Nanobody variants against a bacterial polyketide cyclase / dehydrase and lipid transport protein

The starting design is a nanobody that sits across a helix and neighbouring loops and strands of a bacterial protein from the polyketide cyclase / dehydrase and lipid transport family. All structures and effects described here are computed, and real binding may differ.

Target sequence: MSVISFKCTVQAPIENIWKTLMDEVEHPDAYNNGILGVSILERFHDGVLRSVKVPDADVREKVLYDYENKTVESKLVGHPSLVGVIRKVISPNIEDPQSHILESHIEWETIDDRVDGMIRRNMESFITKGLERVKERAEAIQA

Starting nanobody: QVQLQESGGGLVQPGGSLRLSCAASGTITRFHFAGWYRQAPGKERELVASIINIGMRLYAESVEGRFTISRDNVKNTLYLQMNSLKPEDTAMYYCRDFDSGSWGQGTQVTVSS

This is the structural model for those sequences.
Amino acid sequence: MSVISFKCTVQAPIENIWKTLMDEVEHPDAYNNGILGVSILERFHDGVLRSVKVPDADVREKVLYDYENKTVESKLVGHPSLVGVIRKVISPNIEDPQSHILESHIEWETIDDRVDGMIRRNMESFITKGLERVKERAEAIQA
Amino acid sequence: QVQLQESGGGLVQPGGSLRLSCAASGTITRFHFAGWYRQAPGKERELVASIINIGMRLYAESVEGRFTISRDNVKNTLYLQMNSLKPEDTAMYYCRDFDSGSWGQGTQVTVSS
Repeated sequence: MSVISFKCTVQAPIENIWKTLMDEVEHPDAYNNGILGVSILERFHDGVLRSVKVPDADVREKVLYDYENKTVESKLVGHPSLVGVIRKVISPNIEDPQSHILESHIEWETIDDRVDGMIRRNMESFITKGLERVKERAEAIQA
Repeated sequence: QVQLQESGGGLVQPGGSLRLSCAASGTITRFHFAGWYRQAPGKERELVASIINIGMRLYAESVEGRFTISRDNVKNTLYLQMNSLKPEDTAMYYCRDFDSGSWGQGTQVTVSS
């Protein structure tokens, strides 16, 4: 099991950050240029099953959100050899109550440690850009 | 049981290009999770490129910008396009299907003036 975490400070009310995360659930292609399209396959009380179109694949993800704990979890489903989970959490910024901490935790497991190393090396750019896009959009609400 | 066979290796001058193919037979694979490795004489086998069916194409630093991994779902074939080849790219190249754990037998790439 490999884990990477990234965080940023978002200068916005927590409700604006949450609204932005919910927008990302519905429209991940607006937050990641590598996503070509999205289809919501099922809707649950606390989440969705979605198909995300990327180059050469349709990726299925079960997304669960928990407003009480301010978490959004996206789990890769149906892949025969890759386990992957992305968990985003909004936390209070004790030192600046008008801002919040947005953190993304990414966990994965593959059958070859060398692939894990390549994933780690390439993951930072994709994830930090995604977090920065959430930050930008959340900070722009009511600007 | 998945059986893999590489092809497309050969002798090429520095700066040249080659396209490697990896065809699957026996039990069908879609190369949802697959990669290319290489092993030069006297060196350990190293992963040079991987495709993961979540929109990720991963490359070793030494080949990034020059090599491109791809697949063709209709032909059930994995590819490695190698451009701007250098003498240090000389190696036996192997494909691997991570879903089954199968390896190919290898194809030789030699870059020499």

Numbering runs sequentially along each chain, not by an antibody scheme. The binder's CDR2 lays Ile52, Met56 and Leu58 along the target's helical stretch from Met118 to Met123, while its Ile54 touches target Val59, Leu76 and Leu82. Binder Phe33 in CDR1 and Phe98 in CDR3 meet at target Val115. Among the polar contacts, binder Arg57 and Arg96 form salt bridges with target Asp56 and Asp112 respectively, and framework Tyr37 and Arg45 hydrogen-bond to target Asp112 and Arg114.

The complex between the target and the F98L+D99Q variant is predicted to be tighter than the starting one. Binder Leu98 keeps the phenylalanine's contacts with target Ile111 and Val115, loses Asp112, and adds a backbone hydrogen bond to Ser81. Binder Gln99 gives up the aspartate's hydrogen bond to that serine and rests against Pro80. Either replacement could be responsible, and both enter the running best.

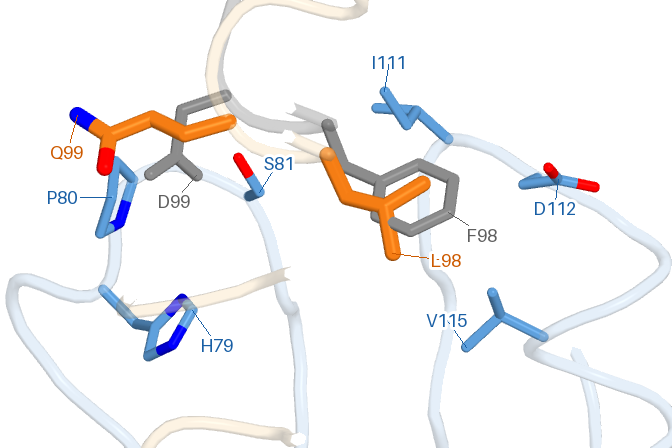
F98L+D99Q beside target Pro80, Ser81, Ile111 and Val115, with old side chains in gray, new ones in orange and target residues in blue. Here and below, any dashes link polar atoms that lie close in one sampled model; the discussion ignores those that don't recur across predictions.

The I54V variant is expected to bind the target less well. In this CDR2 position, isoleucine reaches target Val59, Leu76 and Leu82, whereas valine, one carbon smaller, reaches only Val59. The hydrophobic patch is probably left underfilled, and Ile54 stays.

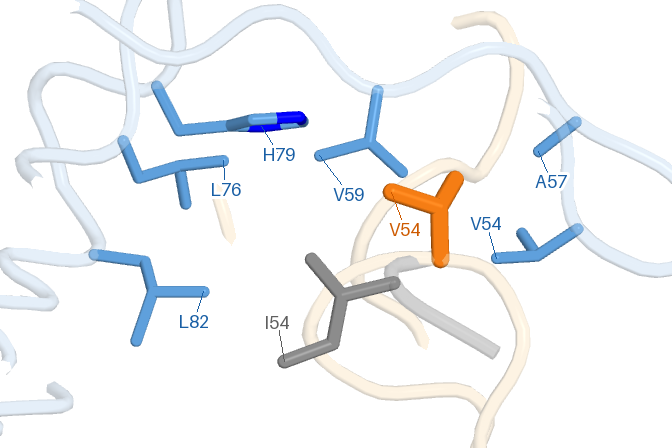
I54V with target Val59, Leu76 and Leu82.

With L58H, predicted affinity goes down. Binder Leu58 lies against target Met118, Ile119 and Asn122; histidine instead touches Arg121 and Asn122 and hydrogen-bonds to Ser125. The pose shifts, and although other contacts form along the helix, binder Tyr37 and Arg45 lose their hold on target Asp112 and Arg114. A polar ring seems a poor match for this nonpolar helix face, so the replacement is dropped.

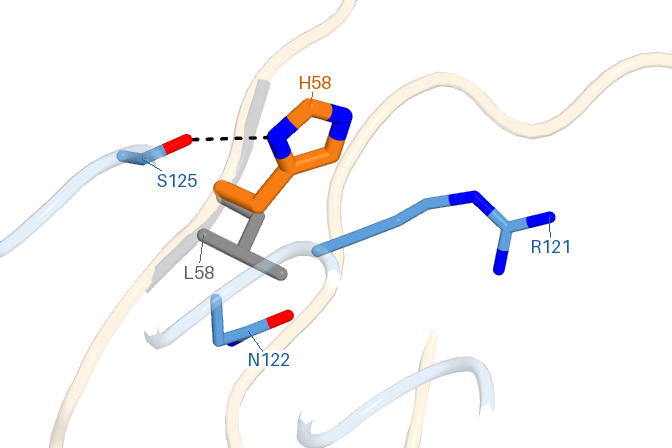
L58H near target Arg121, Asn122 and Ser125, with the old binder laid onto the new pose.

F33L gives a tighter modelled complex than the running best. The leucine in CDR1 keeps target Ser81 and Thr110 but no longer reaches His79 or Val115. Meanwhile binder His32 gains contact with target Pro80, and binder Leu98 with Asp112. Removing the bulky ring may let these neighbours settle closer. Leu33 is carried forward.

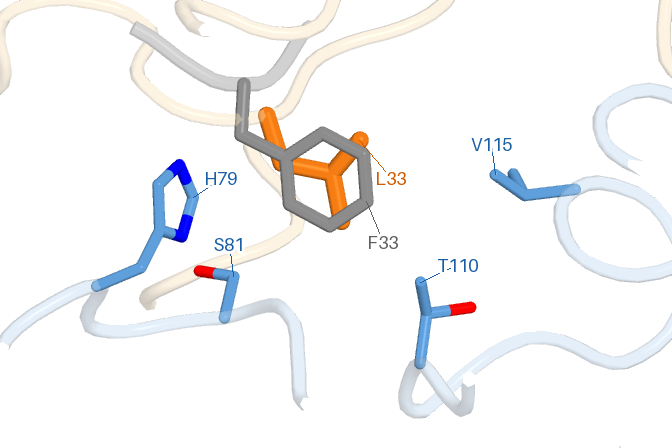
F33L among target His79, Ser81, Thr110 and Val115.

The N53Y+Q99I variant is predicted to bind far worse and is set aside. In the running best, binder Asn53 touches target Ala57 and hydrogen-bonds to His79, while binder Gln99 touches Pro80. Tyrosine may be too large for the asparagine's place, but the variant has no reliable placement on the target, and neither replacement can be singled out.

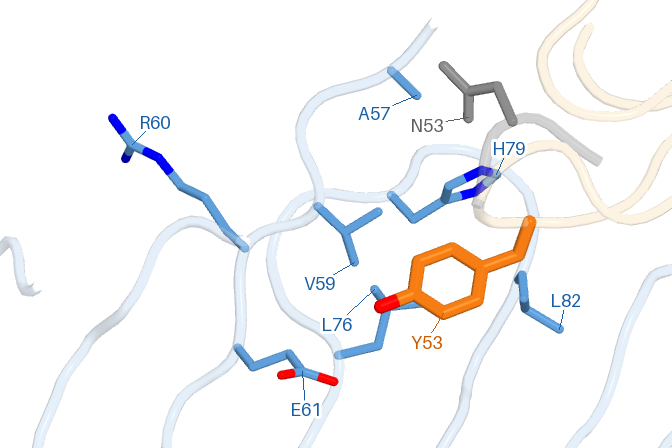
N53Y near target Ala57, His79 and Leu82, with the variant laid onto the earlier design's pose.

For N53G+I54K, computed affinity falls sharply, again without a dependable pose. Glycine removes the side chain that bonds to target His79, and lysine brings a charge to the position facing hydrophobic Val59 and Leu82. Either could disrupt CDR2's fit, and neither is kept.

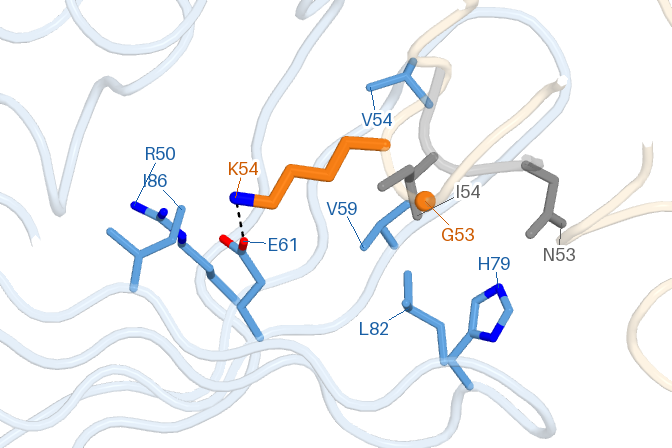
N53G+I54K with target Val59, His79 and Leu82.

The complex with N53S+M56Y is expected to be much weaker than the running best. Serine may be too short to reproduce binder Asn53's bond to target His79, and tyrosine puts a rigid ring where flexible Met56 meets target Met123. With the pose uncertain, these remain conjectures, and the pair is discarded.

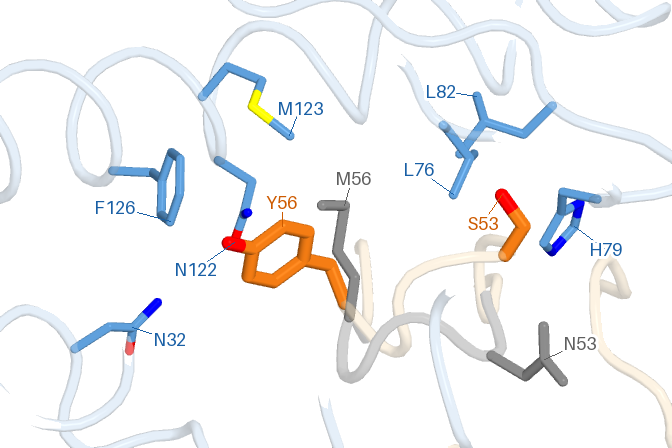
N53S+M56Y near target His79, Asn122 and Met123, with the variant laid onto the earlier design's pose.

The H32N+M56L variant is predicted to bind about as well as the running best, which stays unchanged. Binder Asn32 touches target Pro80 as the histidine does, and binder Leu56 takes over the methionine's contact with Met123. Both replacements preserve the general chemistry, polar at one position and hydrophobic at the other.

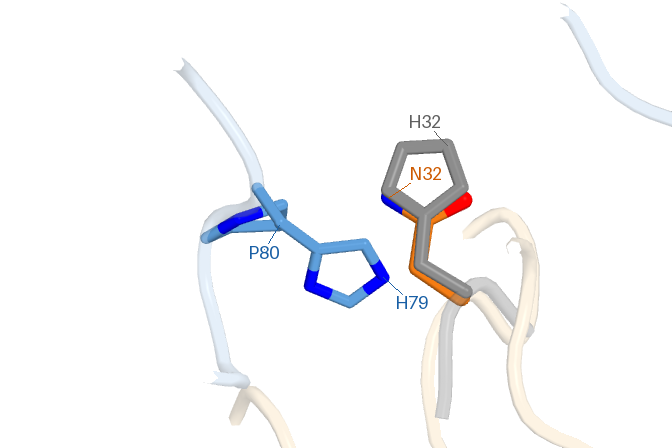
H32N beside target His79 and Pro80.

With G55Y+L58F, modelled affinity drops steeply and no trustworthy pose emerges. Binder Gly55 only grazes target Val54 and Pro55, and binder Leu58 sits against Met118, Ile119 and Asn122. Aromatic rings could crowd either site, but their effects cannot be separated here. Neither is retained.

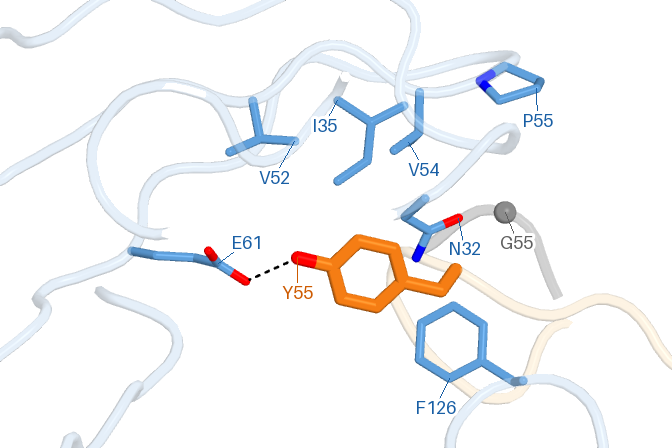
G55Y with target Val54, Pro55 and Phe126.

L33M yields a complex predicted to be about as tight as the running best. Methionine adds target His79 and Leu82 to the leucine's Ser81 and Thr110. However, binder Asn53 loses target Ala57 and binder Leu98 loses Asp112, so the gains and losses may cancel. Leu33 remains.

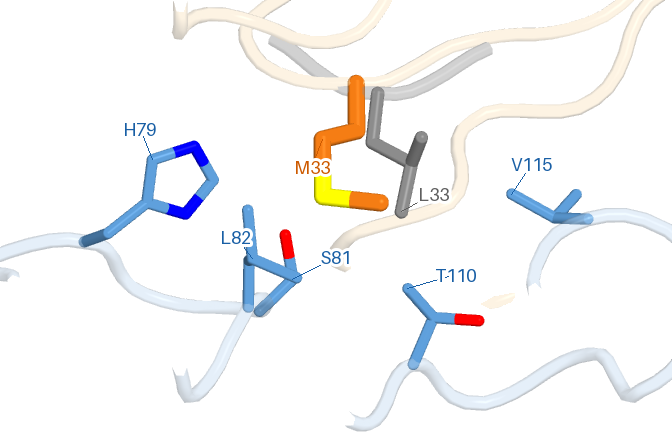
L33M among target His79, Ser81, Leu82 and Thr110.

The H32S+S50N variant is expected to bind far worse and is not taken up. Serine shortens the CDR1 side chain resting on target Pro80, while asparagine enlarges a CDR2 residue that just brushes Val115. The variant cannot be placed reliably, and those light contacts do not explain so large a loss.

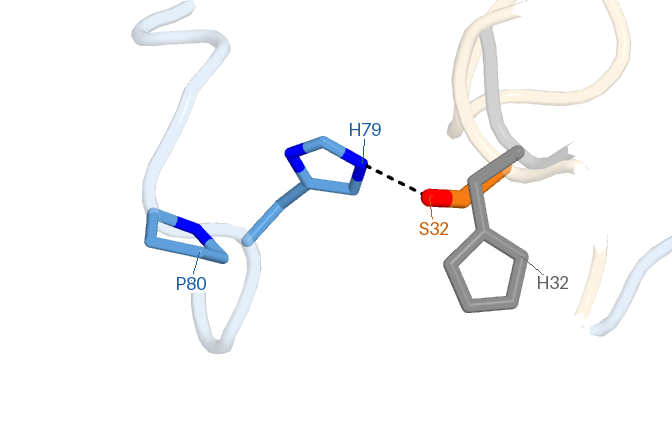
H32S next to target His79 and Pro80.

For L33F+I54M, predicted affinity is much lower, with no convincing pose. Phenylalanine returns beside target Ser81 and Thr110, and unbranched methionine replaces the isoleucine facing Val59 and Leu82. Since earlier designs dock with Phe33, suspicion falls on binder Met54, although it is not tested alone. The running best stands.

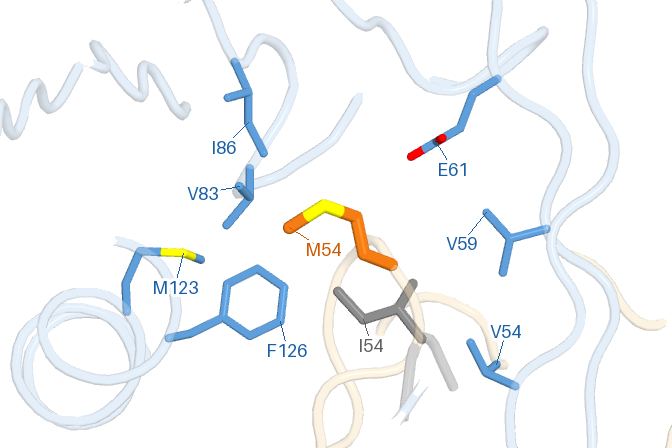
I54M with target Val54, Val59 and Ile86.

The complex with L58P+Q99D is computed to be tighter, and this variant becomes the running best. Binder Pro58 retains the hydrophobic contacts with target Met118 and Ile119 while releasing Asn122. Binder Asp99, the starting residue, trades contact with Pro80 for its hydrogen bond to Ser81. A compact, rigid proline may suit the helix face, but the restored bond could equally account for the gain.

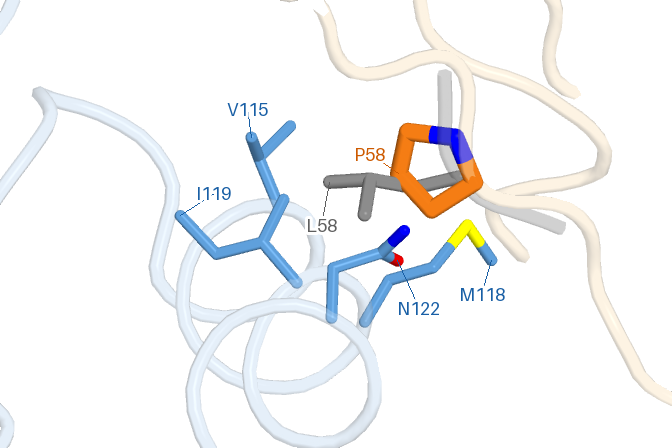
L58P against target Met118, Ile119 and Asn122.

On this new background, H32N+M56L is predicted to bind about the same as the running best and is not adopted. Binder position 32 again keeps target Pro80. Binder Met56 now touches both Asn122 and Met123 on the target, and leucine keeps only Asn122, with little apparent cost to the pair.

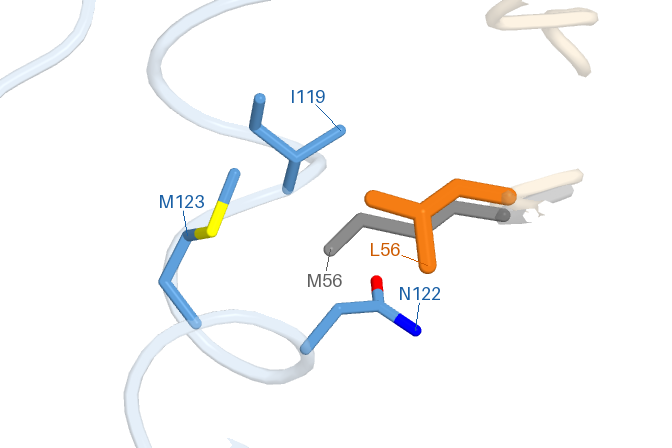
M56L near target Ile119, Asn122 and Met123.

With G55I, expected affinity falls a long way. Where binder Gly55 skims target Val54 and Pro55, isoleucine contacts Gly34, Val54 and Phe126, and framework Arg71 and Asn73 gain contacts with target Asp56. The added contacts do not explain the loss. CDR2 may need glycine's small size or backbone freedom here, which would also fit the G55Y+L58F result. Gly55 stays.

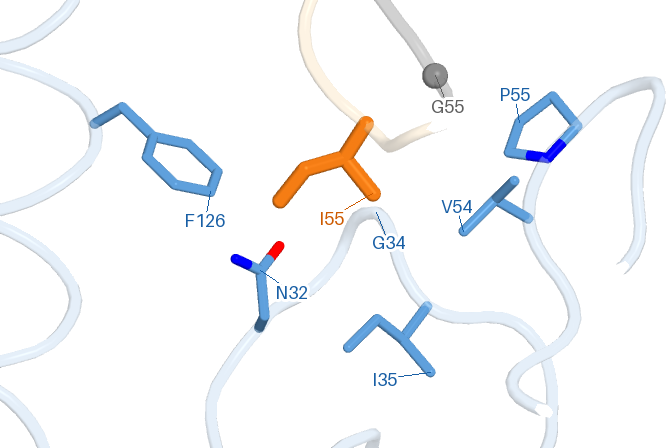
G55I with target Gly34, Val54, Pro55 and Phe126.

L98M gives a weaker predicted complex than the running best. Methionine keeps target Ile111 and Val115 but loses the leucine's contact with Asp112. Branched leucine probably fits this junction of loop and helix more snugly than a flexible chain does, and it is retained.

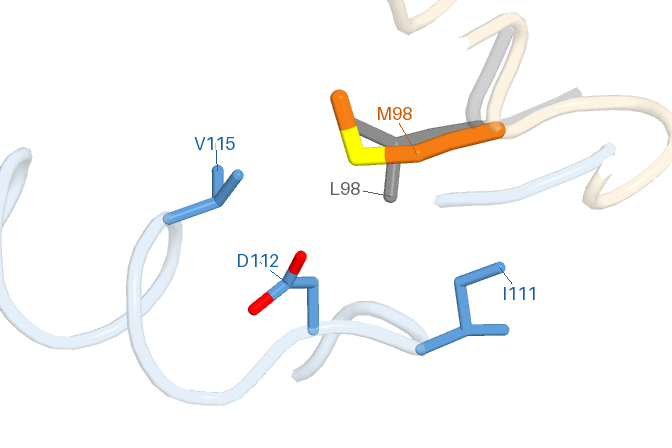
L98M beside target Ile111, Asp112 and Val115.

The L33V+M56L variant is predicted to bind better and becomes the running best. Binder Val33 keeps target Ser81 and gives up Thr110, binder Leu56 exchanges Met123 for Ile119 while keeping Asn122, and binder Ile52 gains Val115. The smaller valine may allow closer seating. M56L makes little difference when paired with H32N, which hints at a role for Val33 without isolating it.

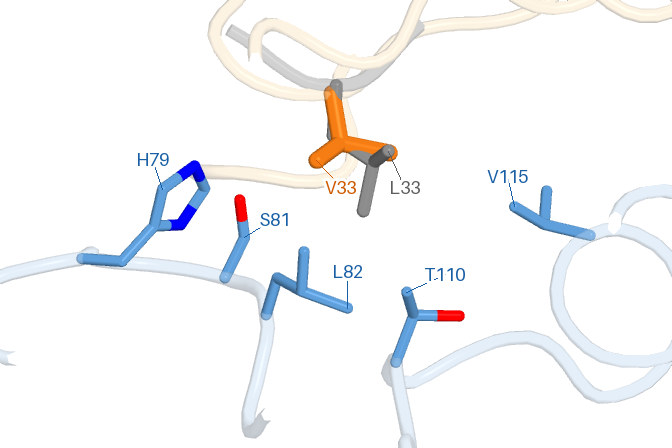
L33V among target His79, Ser81, Thr110 and Val115.

For N53W+G101V, modelled affinity drops heavily. Binder Trp53 abandons target Ala57 and the hydrogen bond to His79 for Leu76, Gly84 and Trp108, while binder Val101 turns a glancing contact with Ile111 into a fuller one. Binder His32, Val33 and Ile52 lose their contacts with target Pro80, Ser81 and Val115 respectively, though the first two find other partners. The large indole may force this rearrangement, but the valine could contribute. Neither is kept.

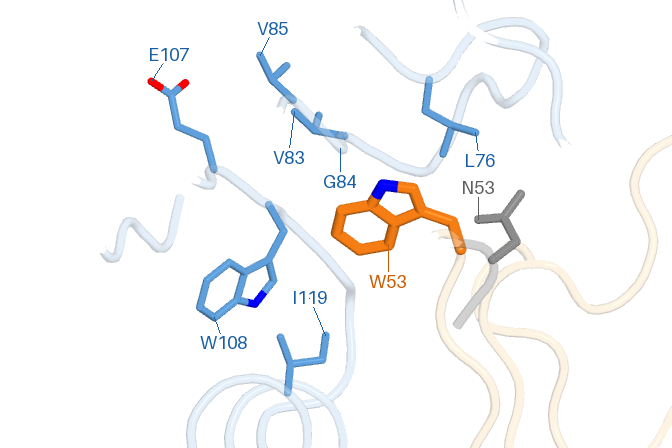
N53W near target Leu76, Gly84 and Trp108, with the old binder laid onto the new pose.

The best design overall is the L33V+M56L variant, which differs from the start by F33V+M56L+L58P+F98L. It is predicted to bind far better than the starting nanobody, with a confidently modelled interface.

Final nanobody: QVQLQESGGGLVQPGGSLRLSCAASGTITRFHVAGWYRQAPGKERELVASIINIGLRPYAESVEGRFTISRDNVKNTLYLQMNSLKPEDTAMYYCRDLDSGSWGQGTQVTVSS

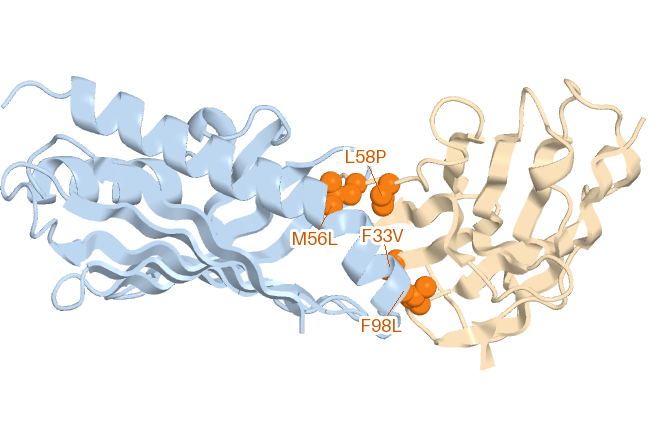
The whole final complex, with the target in pale blue, the binder in pale orange and side chains that differ from the start as orange spheres.

For this target, the predictions favor modest-sized nonpolar side chains along the helical surface formed by Val115, Met118 and Ile119. Binder Leu47, Ile52, Leu56, Pro58 and Leu98 supply them, with Leu98 also covering the loop at Ile111 and Asp112. Binder position 54 does best with isoleucine against target Val59 and Leu82, and position 33 with a compact aliphatic residue beside Ser81.

Around this packing, the best modelled design keeps binder Asn53 bonded to target His79, Asp99 to Ser81, Arg57 and Arg71 to Asp56, Tyr37 and Arg96 to Asp112, and Arg45 to Arg114. The arginine and tyrosine contacts are never varied directly, so their individual worth is unknown.

The predictions argue for keeping binder Gly55 and Asn53, though every replacement of the latter comes with a second change. They disfavor valine at binder position 54, histidine at 58 and methionine at 98, and every variant that adds an aromatic ring to CDR2 fares worse. Extra contacts alone are a poor guide: the favored designs use smaller side chains that appear to fit without displacing their neighbours.